# Reshaping an antibody Fv against a DNA alkylation repair protein

An arginine, wedged between an aspartate and a proline in a highly polar loop, marked the binding site on this DNA alkylation repair protein from a Bacillota bacterium. The site also took in a hydrophobic patch, a charged helix and the amino terminus.

Target sequence: MAERYLCPICRSNRSAFEIIFKLSREIRKDPETGEELFQADSMSVMLRNDRPELEVKCLKCGYTGYEGLFIKAARQGAS

Starting Fv: VH: EVQLQQSGAELVRPGALVKLSCKASGFISSIDFSHWVKQRPEQGLELIGWILPLFDLTIYDPKFQDKASITADTSSNTAYLQLSSLTSEDTAVYYCARAFLEVIYYWGQGTTLTVSS VL: DIKMTQSPSSMSASLGESVTITCKASRDIEDYLSWYQQKPWKSPKTLIYYGDILADGVPSRFSGSGSGQDYSLTISSLESDDTATYYCLQTYKSPGTFGSGTKLELK

Predicted complex (target, then binder):
């Protein structure tokens, strides 16, 4: 991507990040025995308003937040 | 630097089907979204939908649900827009765009589709 | 569905002036708003993301502001190269909705 990041918390990490998705998989269990009766074949990405809710994690300090915060932090440091 | 190269102009008859392509050069991520945007002559922009290939997830604006099909081939870094049952209302320029997360960073040059009897 | 009301639809301004274009969403879109510039016969160019973050390579005389339902693009120190149509885009609810556009002409 064209945009640079800076962790807004530790303000020292510009290079090592994770992109975080939330995944789910439907299961159904027997209420009497606890046996799993159904498990979906694949995992689904969780959506909010039909969009994946994505976060960026700083691999140096562990802060997790929205991409815009990382971009804004980088621009404040690059005048 | 990523560049998006779209397929050439199309002149087609009503009722036909067309498949437009958008190939990315340079390094791209599997978490990039590929968007398709329609612009009728002297009109504004309409977002058709997008695909996120990592999860084989495609989302359409309801207006295009029965008109458009968006696919991608990650091995060739190419996204596709297929339009069916063409009418004069489908005459437009079609843009592809690549986004990282929620932000569109790159735009293709556009493909002109003309539907003429 | 989210309606985007963009105003004005067109405007004229002089070199060096400052202009403001507004977009109002039919509901709170939580800063999932971007701004685009399109010159005749050209593809759109991204100006602003996340309501107020300037895209790389865009001159600082472009700025975004607003929150909730009400957002603005301000262009200061207008140059002749700013003649274009400007669009907002909400991506709060996918795939998103463009505003109807604002055609800006320099006198």
């Amino acid at each position: 991507m064209a945009e640079r990041y800076l962790c807004p918390i530790c303000r020292s990490n510009r290079s090592a990040f994770e992109i975080i998705f939330k995944l789910s998989r439907e299961i159904r269990k027997d209420p009497e025995t606890g046996e799993e009766l159904f498990q979906a074949d694949s995992m689904s990405v969780m959506l909010r308003n039909d969009r994946p809710e994505l976060e960026v994690k700083c691999l140096k300090c562990g802060y997790t937040g929205y991409e815009g915060l990382f971009i804004k932090a980088a621009r404040q440091g690059a005048s | 630097e990523v560049q998006l190269q779209q397929s050439g102009a199309e002149l087609v008859r009503p009722g036909a089907l067309v498949k437009l392509s958008c190939k990315a050069s340079g390094f791209i991520s599997s978490i990039d979204f590929s968007h398709w945007v329609k612009q009728r002559p002297e009109q504004g922009l309409e977002l058709i939908g997008w695909i996120l290939p990592l999860f084989d997830l495609t989302i359409y604006d309801p207006k295009f649900q029965d008109k458009a099909s968006i696919t991608a081939d990650t091995s060739s870094n190419t996204a596709y827009l297929q339009l069916s049952s063409l009418t004069s209302e489908d005459t437009a320029v079609y843009y592809c765009a690549r986004a990282f997360l929620e932000v569109i960073y790159y735009w293709g040059q556009g493909t002109t589709l003309t539907v003429s009897s | 569905d989210i309606k985007m009301t963009q105003s004005p639809s067109s405007m004229s301004a002089s070199l060096g002036e400052s202009v403001t274009i507004t977009c109002k969403a039919s509901r709170d879109i939580e800063d999932y708003l971007s701004w685009y510039q399109q010159k005749p016969w050209k593809s759109p160019k991204t100006l602003i993301y996340y309501g107020d973050i300037l895209a790389d390579g865009v001159p600082s005389r472009f700025s975004g502001s607003g929150s909730g339902q009400d957002y603005s693009l301000t262009i200061s120190s207008l140059e002749s190269d700013d003649t274009a149509t400007y669009y907002c885009l909400q991506t709060y609810k996918s795939p998103g909705t463009f505003g109807s556009g604002t055609k800006l002409e320099l006198k």

All structures and binding outcomes here were computed, not measured. Numbering is sequential along each chain and follows no antibody scheme. Binder residues carry VH or VL, and unlabelled residues belong to the target.

At the start, VH covered the hydrophobic patch around Ile19, Phe21 and Pro52, while VL met the loop from Arg48 to Arg51 and the helix from Glu67 to Arg75.

## VH leucine 57 to phenylalanine, VH phenylalanine 100 to tyrosine, VL serine 94 to glycine

These swaps were predicted to be favorable for binding and were carried forward. VH Leu57 had only grazed Val45, Leu47 and Pro52, whereas the larger ring packed against all three, a plausible source of the gain. VH Tyr100 eased away from Ile19, and VL Gly94 kept the backbone hydrogen bond to Asn49. Elsewhere, VH Glu102 gained a salt bridge to Arg51.

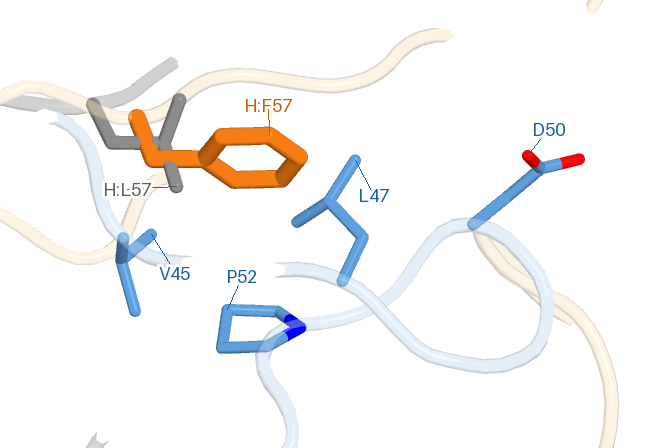
VH leucine 57 (gray) to phenylalanine (orange), with target Val45, Leu47 and Pro52 in blue. Throughout, dashed lines are the polar contacts of just the one model drawn; a bond that most other predictions lack is treated as absent in the text.

## VH phenylalanine 33 to isoleucine, VL tyrosine 32 to phenylalanine

In the modelled complex, this design bound about as favorably as the best design so far and was not kept. VH Ile33 lost the packing on Pro52, while VL Phe32 still lay against Arg51. Neither that packing nor the tyrosine hydroxyl seemed essential.

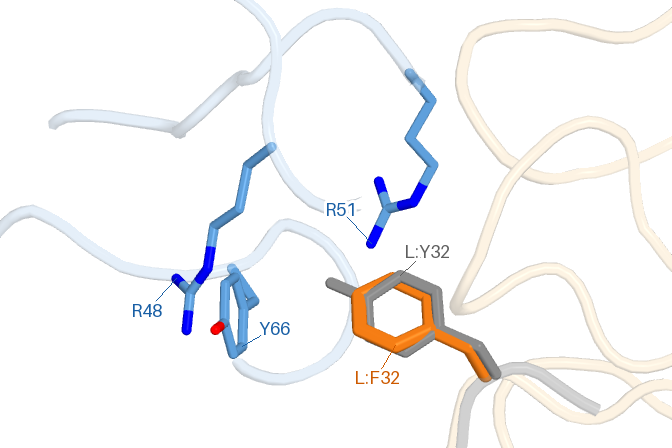
VL tyrosine 32 to phenylalanine, with Arg48, Arg51 and Tyr66.

## VH leucine 101 to lysine, VL tyrosine 50 to arginine, VL leucine 54 to tyrosine

Predicted binding after these swaps was far worse than that of the best design so far, and the Fv could not be placed reliably. VH Leu101 had packed against Ile19, Leu54 and Glu67 of the target, and VL Tyr50 had lain along the helix. Putting charges into both packed positions may have been costly.

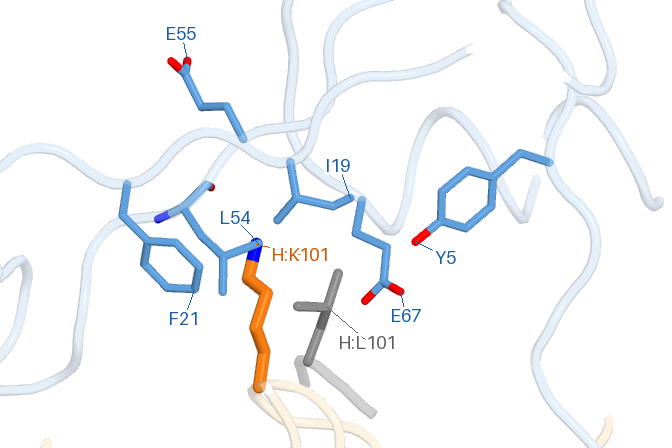
VH leucine 101 to lysine, laid onto the earlier pose, with target Ile19, Leu54 and Glu67.

## VH glutamate 102 to alanine, VL isoleucine 53 to valine

This pair's computed affinity was on par with the best design so far, which stayed in place. VH Ala102 gave up the salt bridge to Arg51, suggesting that it contributed little. The smaller VL Val53 still reached Ile71, Lys72 and Arg75.

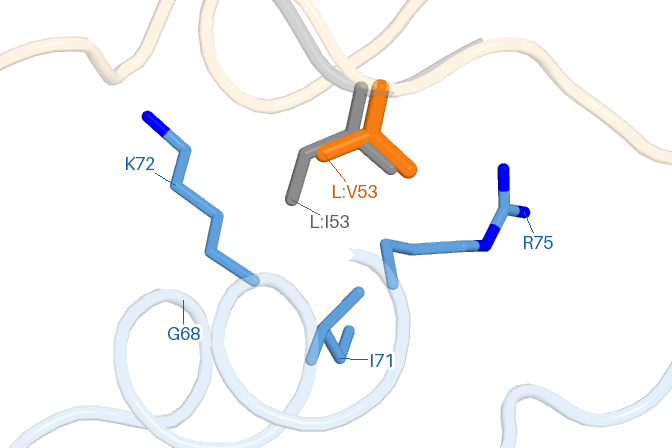
VL isoleucine 53 to valine, with Ile71, Lys72 and Arg75.

## VH phenylalanine 57 to tyrosine, VH tyrosine 100 to phenylalanine, VL lysine 93 to proline

This design was modelled as a badly compromised binder. VH Tyr57 hydrogen-bonded to the Asp50 backbone but left Val45, and VH Phe100 regained Ile19. VL Pro93 lost the salt bridge to Asp50, while neighbouring VL Thr91 and VL Tyr92 lost backbone hydrogen bonds to Arg51. Proline may have distorted CDR-L3, though its effect was not isolated.

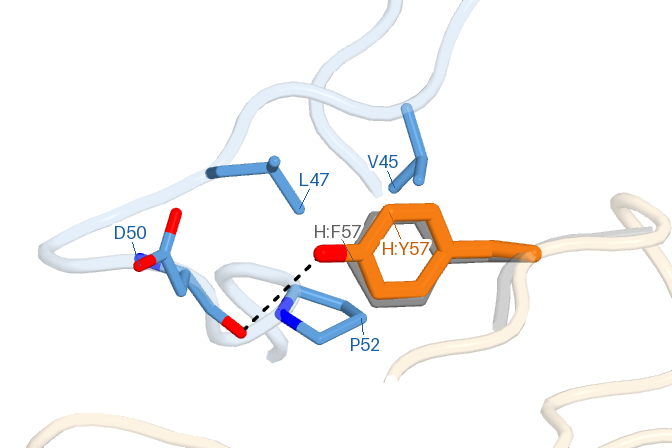
VH phenylalanine 57 to tyrosine, with Val45, Leu47, Asp50 and Pro52.

## VH leucine 101 to phenylalanine, VL leucine 54 to glutamate

With these swaps, predicted binding improved, and both were kept. VH Phe101 retained target Ile19, Leu54 and Glu67 and also reached Val56, apparently filling hydrophobic space that leucine had left open. VL Glu54 held Arg75 through its backbone as before, though its charge may also have suited that basic stretch of helix.

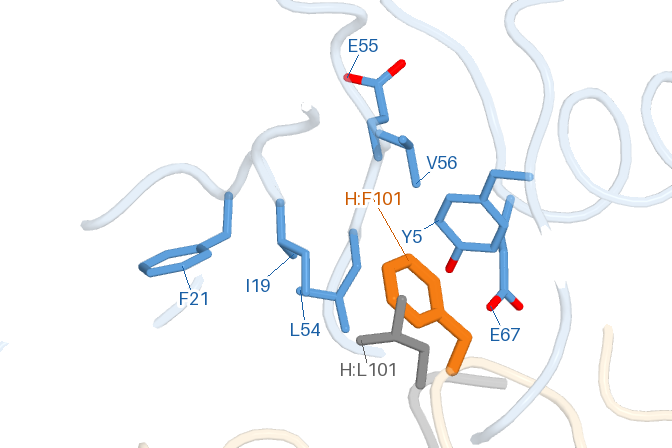
VH leucine 101 to phenylalanine, with target Ile19, Leu54, Val56 and Glu67.

## VH serine 29 to tyrosine, VH tyrosine 100 to histidine, VL isoleucine 53 to leucine, VL tyrosine 92 to phenylalanine

Together these were neutral for predicted binding and were not adopted. VH Tyr29 gained a hydrogen bond to the Met1 backbone, while VL Phe92 lost one to Asn49, perhaps an even trade. VH His100 stayed at the margin of the interface, and VL Leu53 covered the same helix residues as isoleucine.

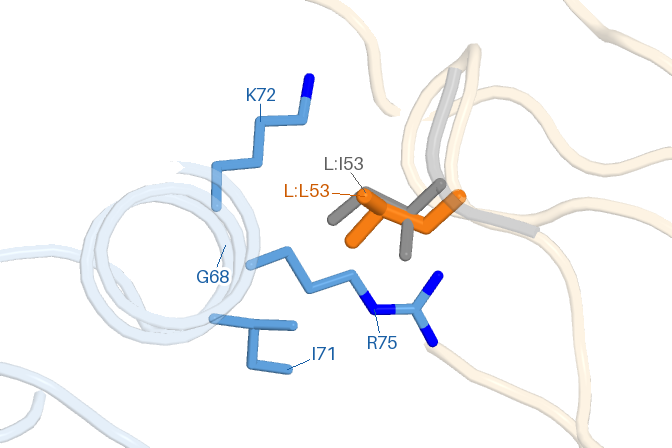
VL isoleucine 53 to leucine, with Ile71, Lys72 and Arg75.

## VH isoleucine 28 to threonine, VL lysine 93 to glutamate

In simulation, this design bound about as well as the best design so far and did not replace it. VH position 28 made no lasting contact either way. VL Glu93 still packed against Asn49 but replaced the Asp50 salt bridge with a like-charge pairing. That this was tolerated suggested the bridge was dispensable.

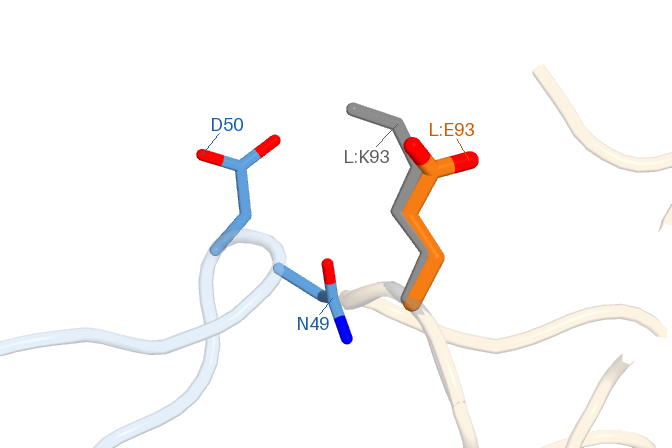
VL lysine 93 to glutamate, with Asn49 and Asp50.

## VH glutamate 102 to valine, VH tyrosine 105 to glutamate, VL tyrosine 92 to aspartate, VL glycine 94 to valine

Binding after these swaps was predicted to be much worse. VL Asp92 took over the Arg51 salt bridge from VH position 102 but abandoned Asn49, and VH Glu105 kept Met1 without Glu3. VL Val94 shifted its backbone bond from Asn49 to Asp50 and pressed on Pro52, which VH Leu52 and VH Phe57 released. Added bulk may have pushed the target loop out of register.

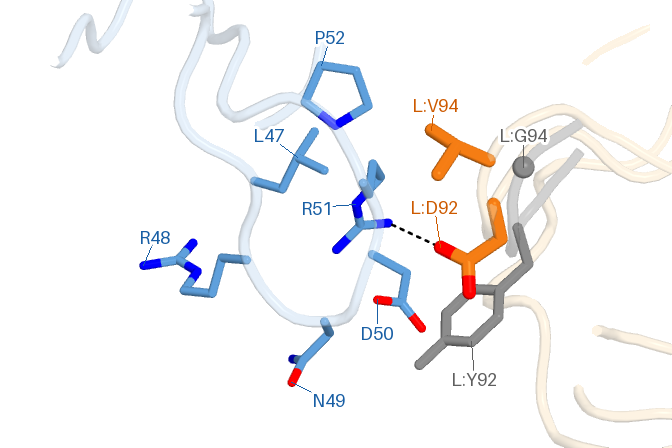
VL glycine 94 to valine and VL tyrosine 92 to aspartate, with the loop from Leu47 to Pro52.

## VH phenylalanine 57 to tryptophan, VL lysine 93 to leucine

In silico, this pair's affinity declined sharply relative to the best design so far. VH Trp57 added Val45 to its packing on Leu47 and Pro52, and VL Leu93 lay against Asn49 and Asp50 without a salt bridge. The contacts did not explain so large a drop, although an oversized indole or a greasy group beside Asp50 might have contributed.

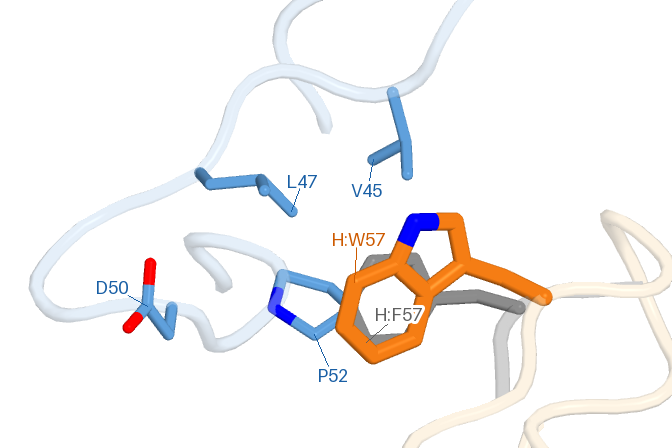
VH phenylalanine 57 to tryptophan, with Val45, Leu47 and Pro52.

## VH isoleucine 28 to glutamine, VL aspartate 52 to asparagine, VL glutamate 54 to tyrosine

This design behaved computationally as an equivalent binder and was set aside. VH Gln28 made no stable contact, and VL Asn52 lost the salt bridge to Lys72 at little apparent cost. VL Tyr54 kept the bond to Arg75, as expected of a contact made through the backbone.

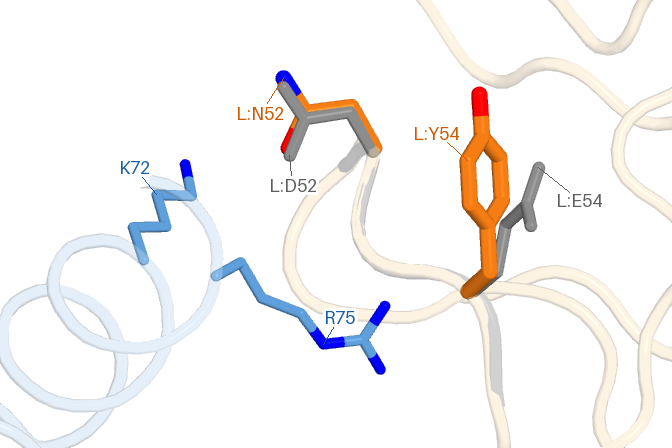
VL glutamate 54 to tyrosine and VL aspartate 52 to asparagine, with Lys72 and Arg75.

## VH phenylalanine 33 to leucine, VH phenylalanine 55 to asparagine, VL lysine 93 to glycine, VL glycine 94 to aspartate

Here predicted binding suffered severely, and no trustworthy pose emerged. VH Phe55 had covered Phe21, Leu23 and Val45, a nonpolar surface probably ill suited to a small amide. The design also removed a ring from target Leu54 and altered two residues holding Asn49, so the cause remained open.

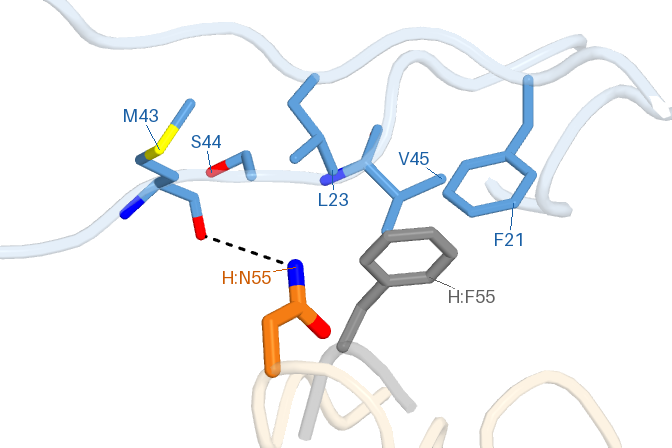
VH phenylalanine 55 to asparagine, with Phe21, Leu23 and Val45.

## VH phenylalanine 55 to leucine, VL glutamate 30 to aspartate, VL tyrosine 50 to methionine

These swaps were predicted to be unfavorable for binding. VH Leu55 kept Phe21 and Val45 but lost Leu23, and the shorter VL Asp30 no longer reached Arg48. VL Met50 merely brushed the helix, where tyrosine had packed broadly and hydrogen-bonded to Glu67. Any of these losses could have mattered.

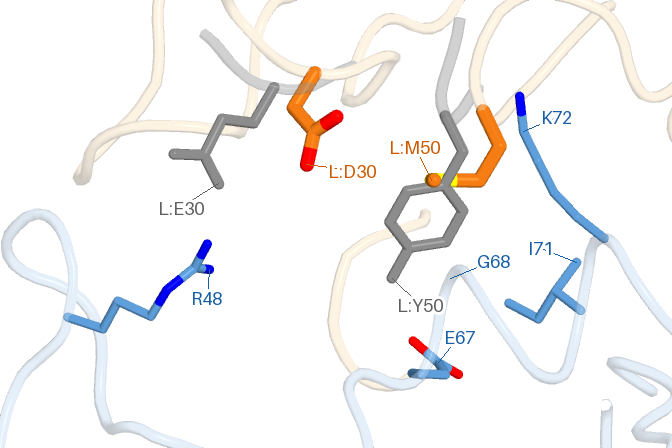
VL tyrosine 50 to methionine and VL glutamate 30 to aspartate, with Arg48, Glu67, Gly68 and Lys72.

## VH isoleucine 28 to threonine, VH isoleucine 31 to methionine, VH valine 103 to isoleucine, VL isoleucine 53 to leucine

In the modelled complex, this design bound more favorably than the best design so far and replaced it. The longer VH Met31 reached target Leu54 as well as Ile19, and VH Ile103 lightly touched Met1, Glu3, Glu67 and Ile71. VH Thr28 and VL Leu53 changed none of their own contacts and had appeared in neutral designs, so the other two swaps seemed likelier contributors.

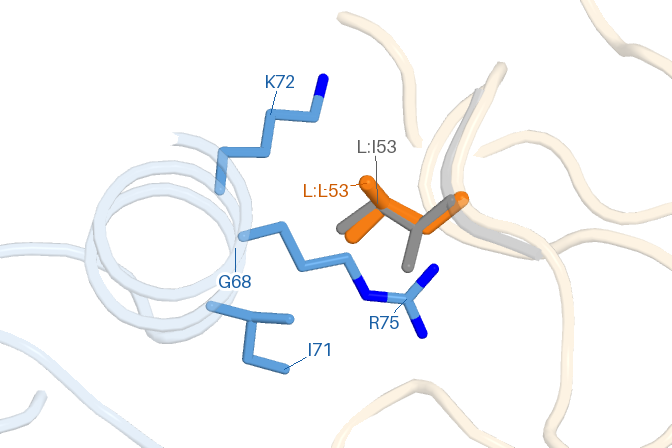
VL isoleucine 53 to leucine, with Gly68, Ile71, Lys72 and Arg75.

## VH phenylalanine 101 to isoleucine, VL glutamate 54 to leucine, VL lysine 93 to serine

Computed binding after these swaps was far worse. VH Ile101 fell short of Val56, as leucine had, again hinting that the ring's reach mattered. VL Ser93 scarcely met the polar loop, and VL Leu54 kept the backbone bond to Arg75. Nearby, VH Met31 slid from target Leu54 to Phe21.

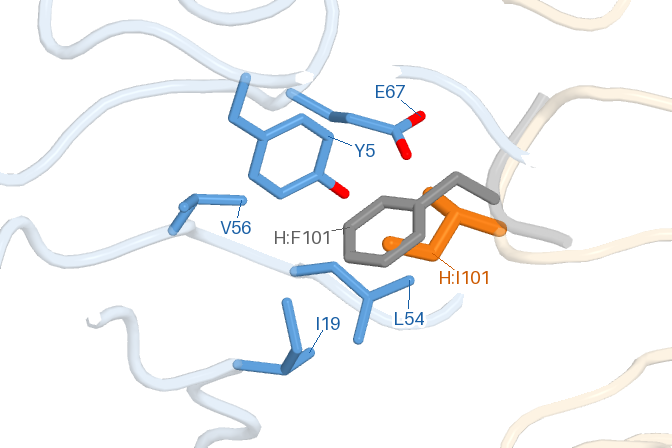
VH phenylalanine 101 to isoleucine, with target Ile19, Leu54, Val56 and Glu67.

## VH phenylalanine 55 to tyrosine, VH glutamate 102 to lysine

This pair's predicted affinity fell far below that of the best design so far. VH Tyr55 lost Val45, perhaps because its hydroxyl fitted the nonpolar patch poorly. VH Lys102 put a positive charge beside Arg51. Since alanine had been tolerated there, repulsion seemed a likelier liability than the missing bridge.

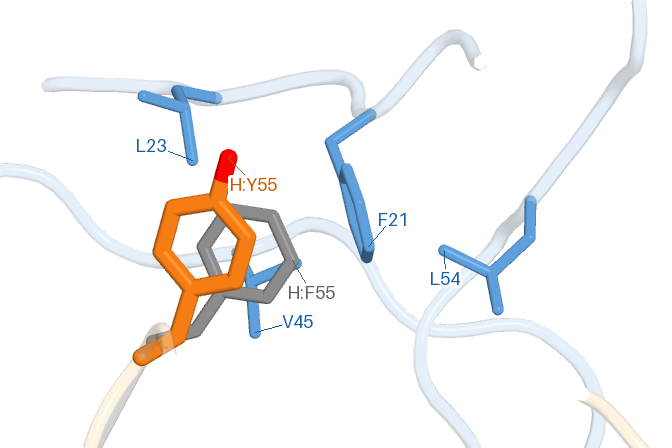
VH phenylalanine 55 to tyrosine, with Phe21, Leu23 and Val45.

## VH phenylalanine 55 to glutamate, VL tyrosine 50 to proline

This design was modelled as a severely weakened binder, with no dependable placement on the target. VH Glu55 would have brought a charge to the hydrophobic patch, and VL Pro50 lacked the aromatic ring and hydroxyl that had held the helix. Both halves of the interface were probably undermined.

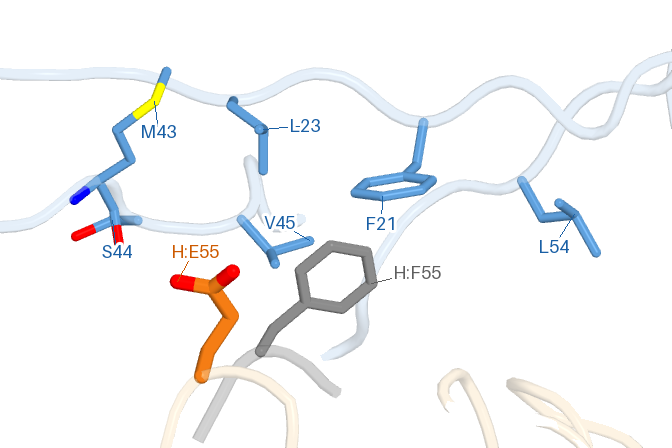
VH phenylalanine 55 to glutamate, with Phe21, Leu23 and Val45.

## VH phenylalanine 55 to arginine, VH phenylalanine 101 to tyrosine, VH tyrosine 105 to lysine, VL proline 95 to asparagine

With these swaps, predicted binding suffered greatly. VH Arg55 lost Phe21, VH Tyr101 lost Val56, and the VH Glu102 bridge to Arg51 broke. VH Lys105 gained a salt bridge to Glu3 and VL Asn95 a backbone bond to Arg51, but new polar contacts apparently could not repay the lost packing.

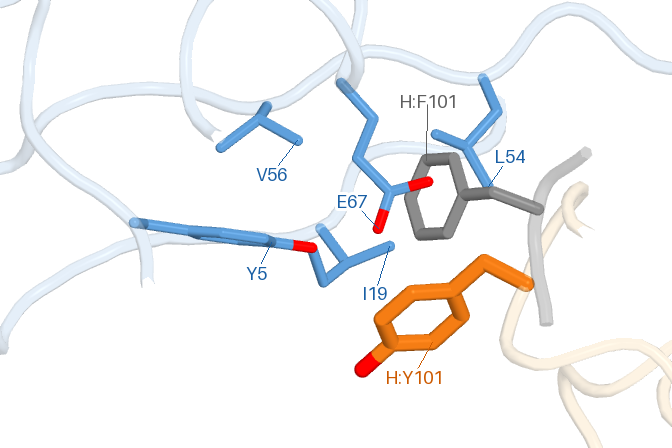
VH phenylalanine 101 to tyrosine, with target Ile19, Leu54, Val56 and Glu67.

## What this target wants from a binder

The best design overall was the one that introduced VH Met31, and its predicted binding was far better than the start's. It also carried Thr28, Phe57, Tyr100, Phe101 and Ile103 in VH, and Leu53, Glu54 and Gly94 in VL.

Final Fv: VH: EVQLQQSGAELVRPGALVKLSCKASGFTSSMDFSHWVKQRPEQGLELIGWILPLFDFTIYDPKFQDKASITADTSSNTAYLQLSSLTSEDTAVYYCARAYFEIIYYWGQGTTLTVSS VL: DIKMTQSPSSMSASLGESVTITCKASRDIEDYLSWYQQKPWKSPKTLIYYGDLEADGVPSRFSGSGSGQDYSLTISSLESDDTATYYCLQTYKGPGTFGSGTKLELK

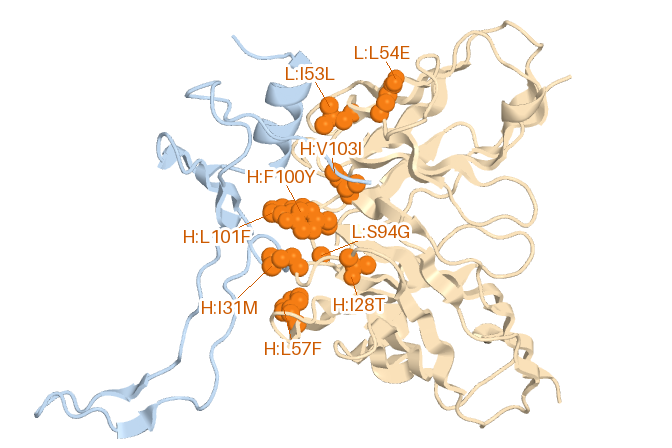
The final complex, with the target pale blue, the binder pale orange and side chains that differ from the start as orange spheres.

Because swaps always came in groups, the preferences at single positions are inferences. On the hydrophobic patch, the predictions favored three phenylalanines: VH Phe55 on Phe21, Leu23 and Val45, VH Phe57 on Leu47 and Pro52, and VH Phe101 reaching Val56, with VH Met31 alongside. Against the helix they favored VL Tyr50 and an aliphatic side chain at VL position 53. At the polar loop they favored a small VL Gly94, bonded to Asn49 through the backbone.

Individual salt bridges to Asp50, Arg51 and Lys72 looked expendable, and VH positions 28 and 100 and VL position 54 tolerated some variety. The predictions argued against proline at VL position 93, lysine facing Arg51, and replacing any of the three phenylalanines with something smaller, bulkier or more polar, even tyrosine.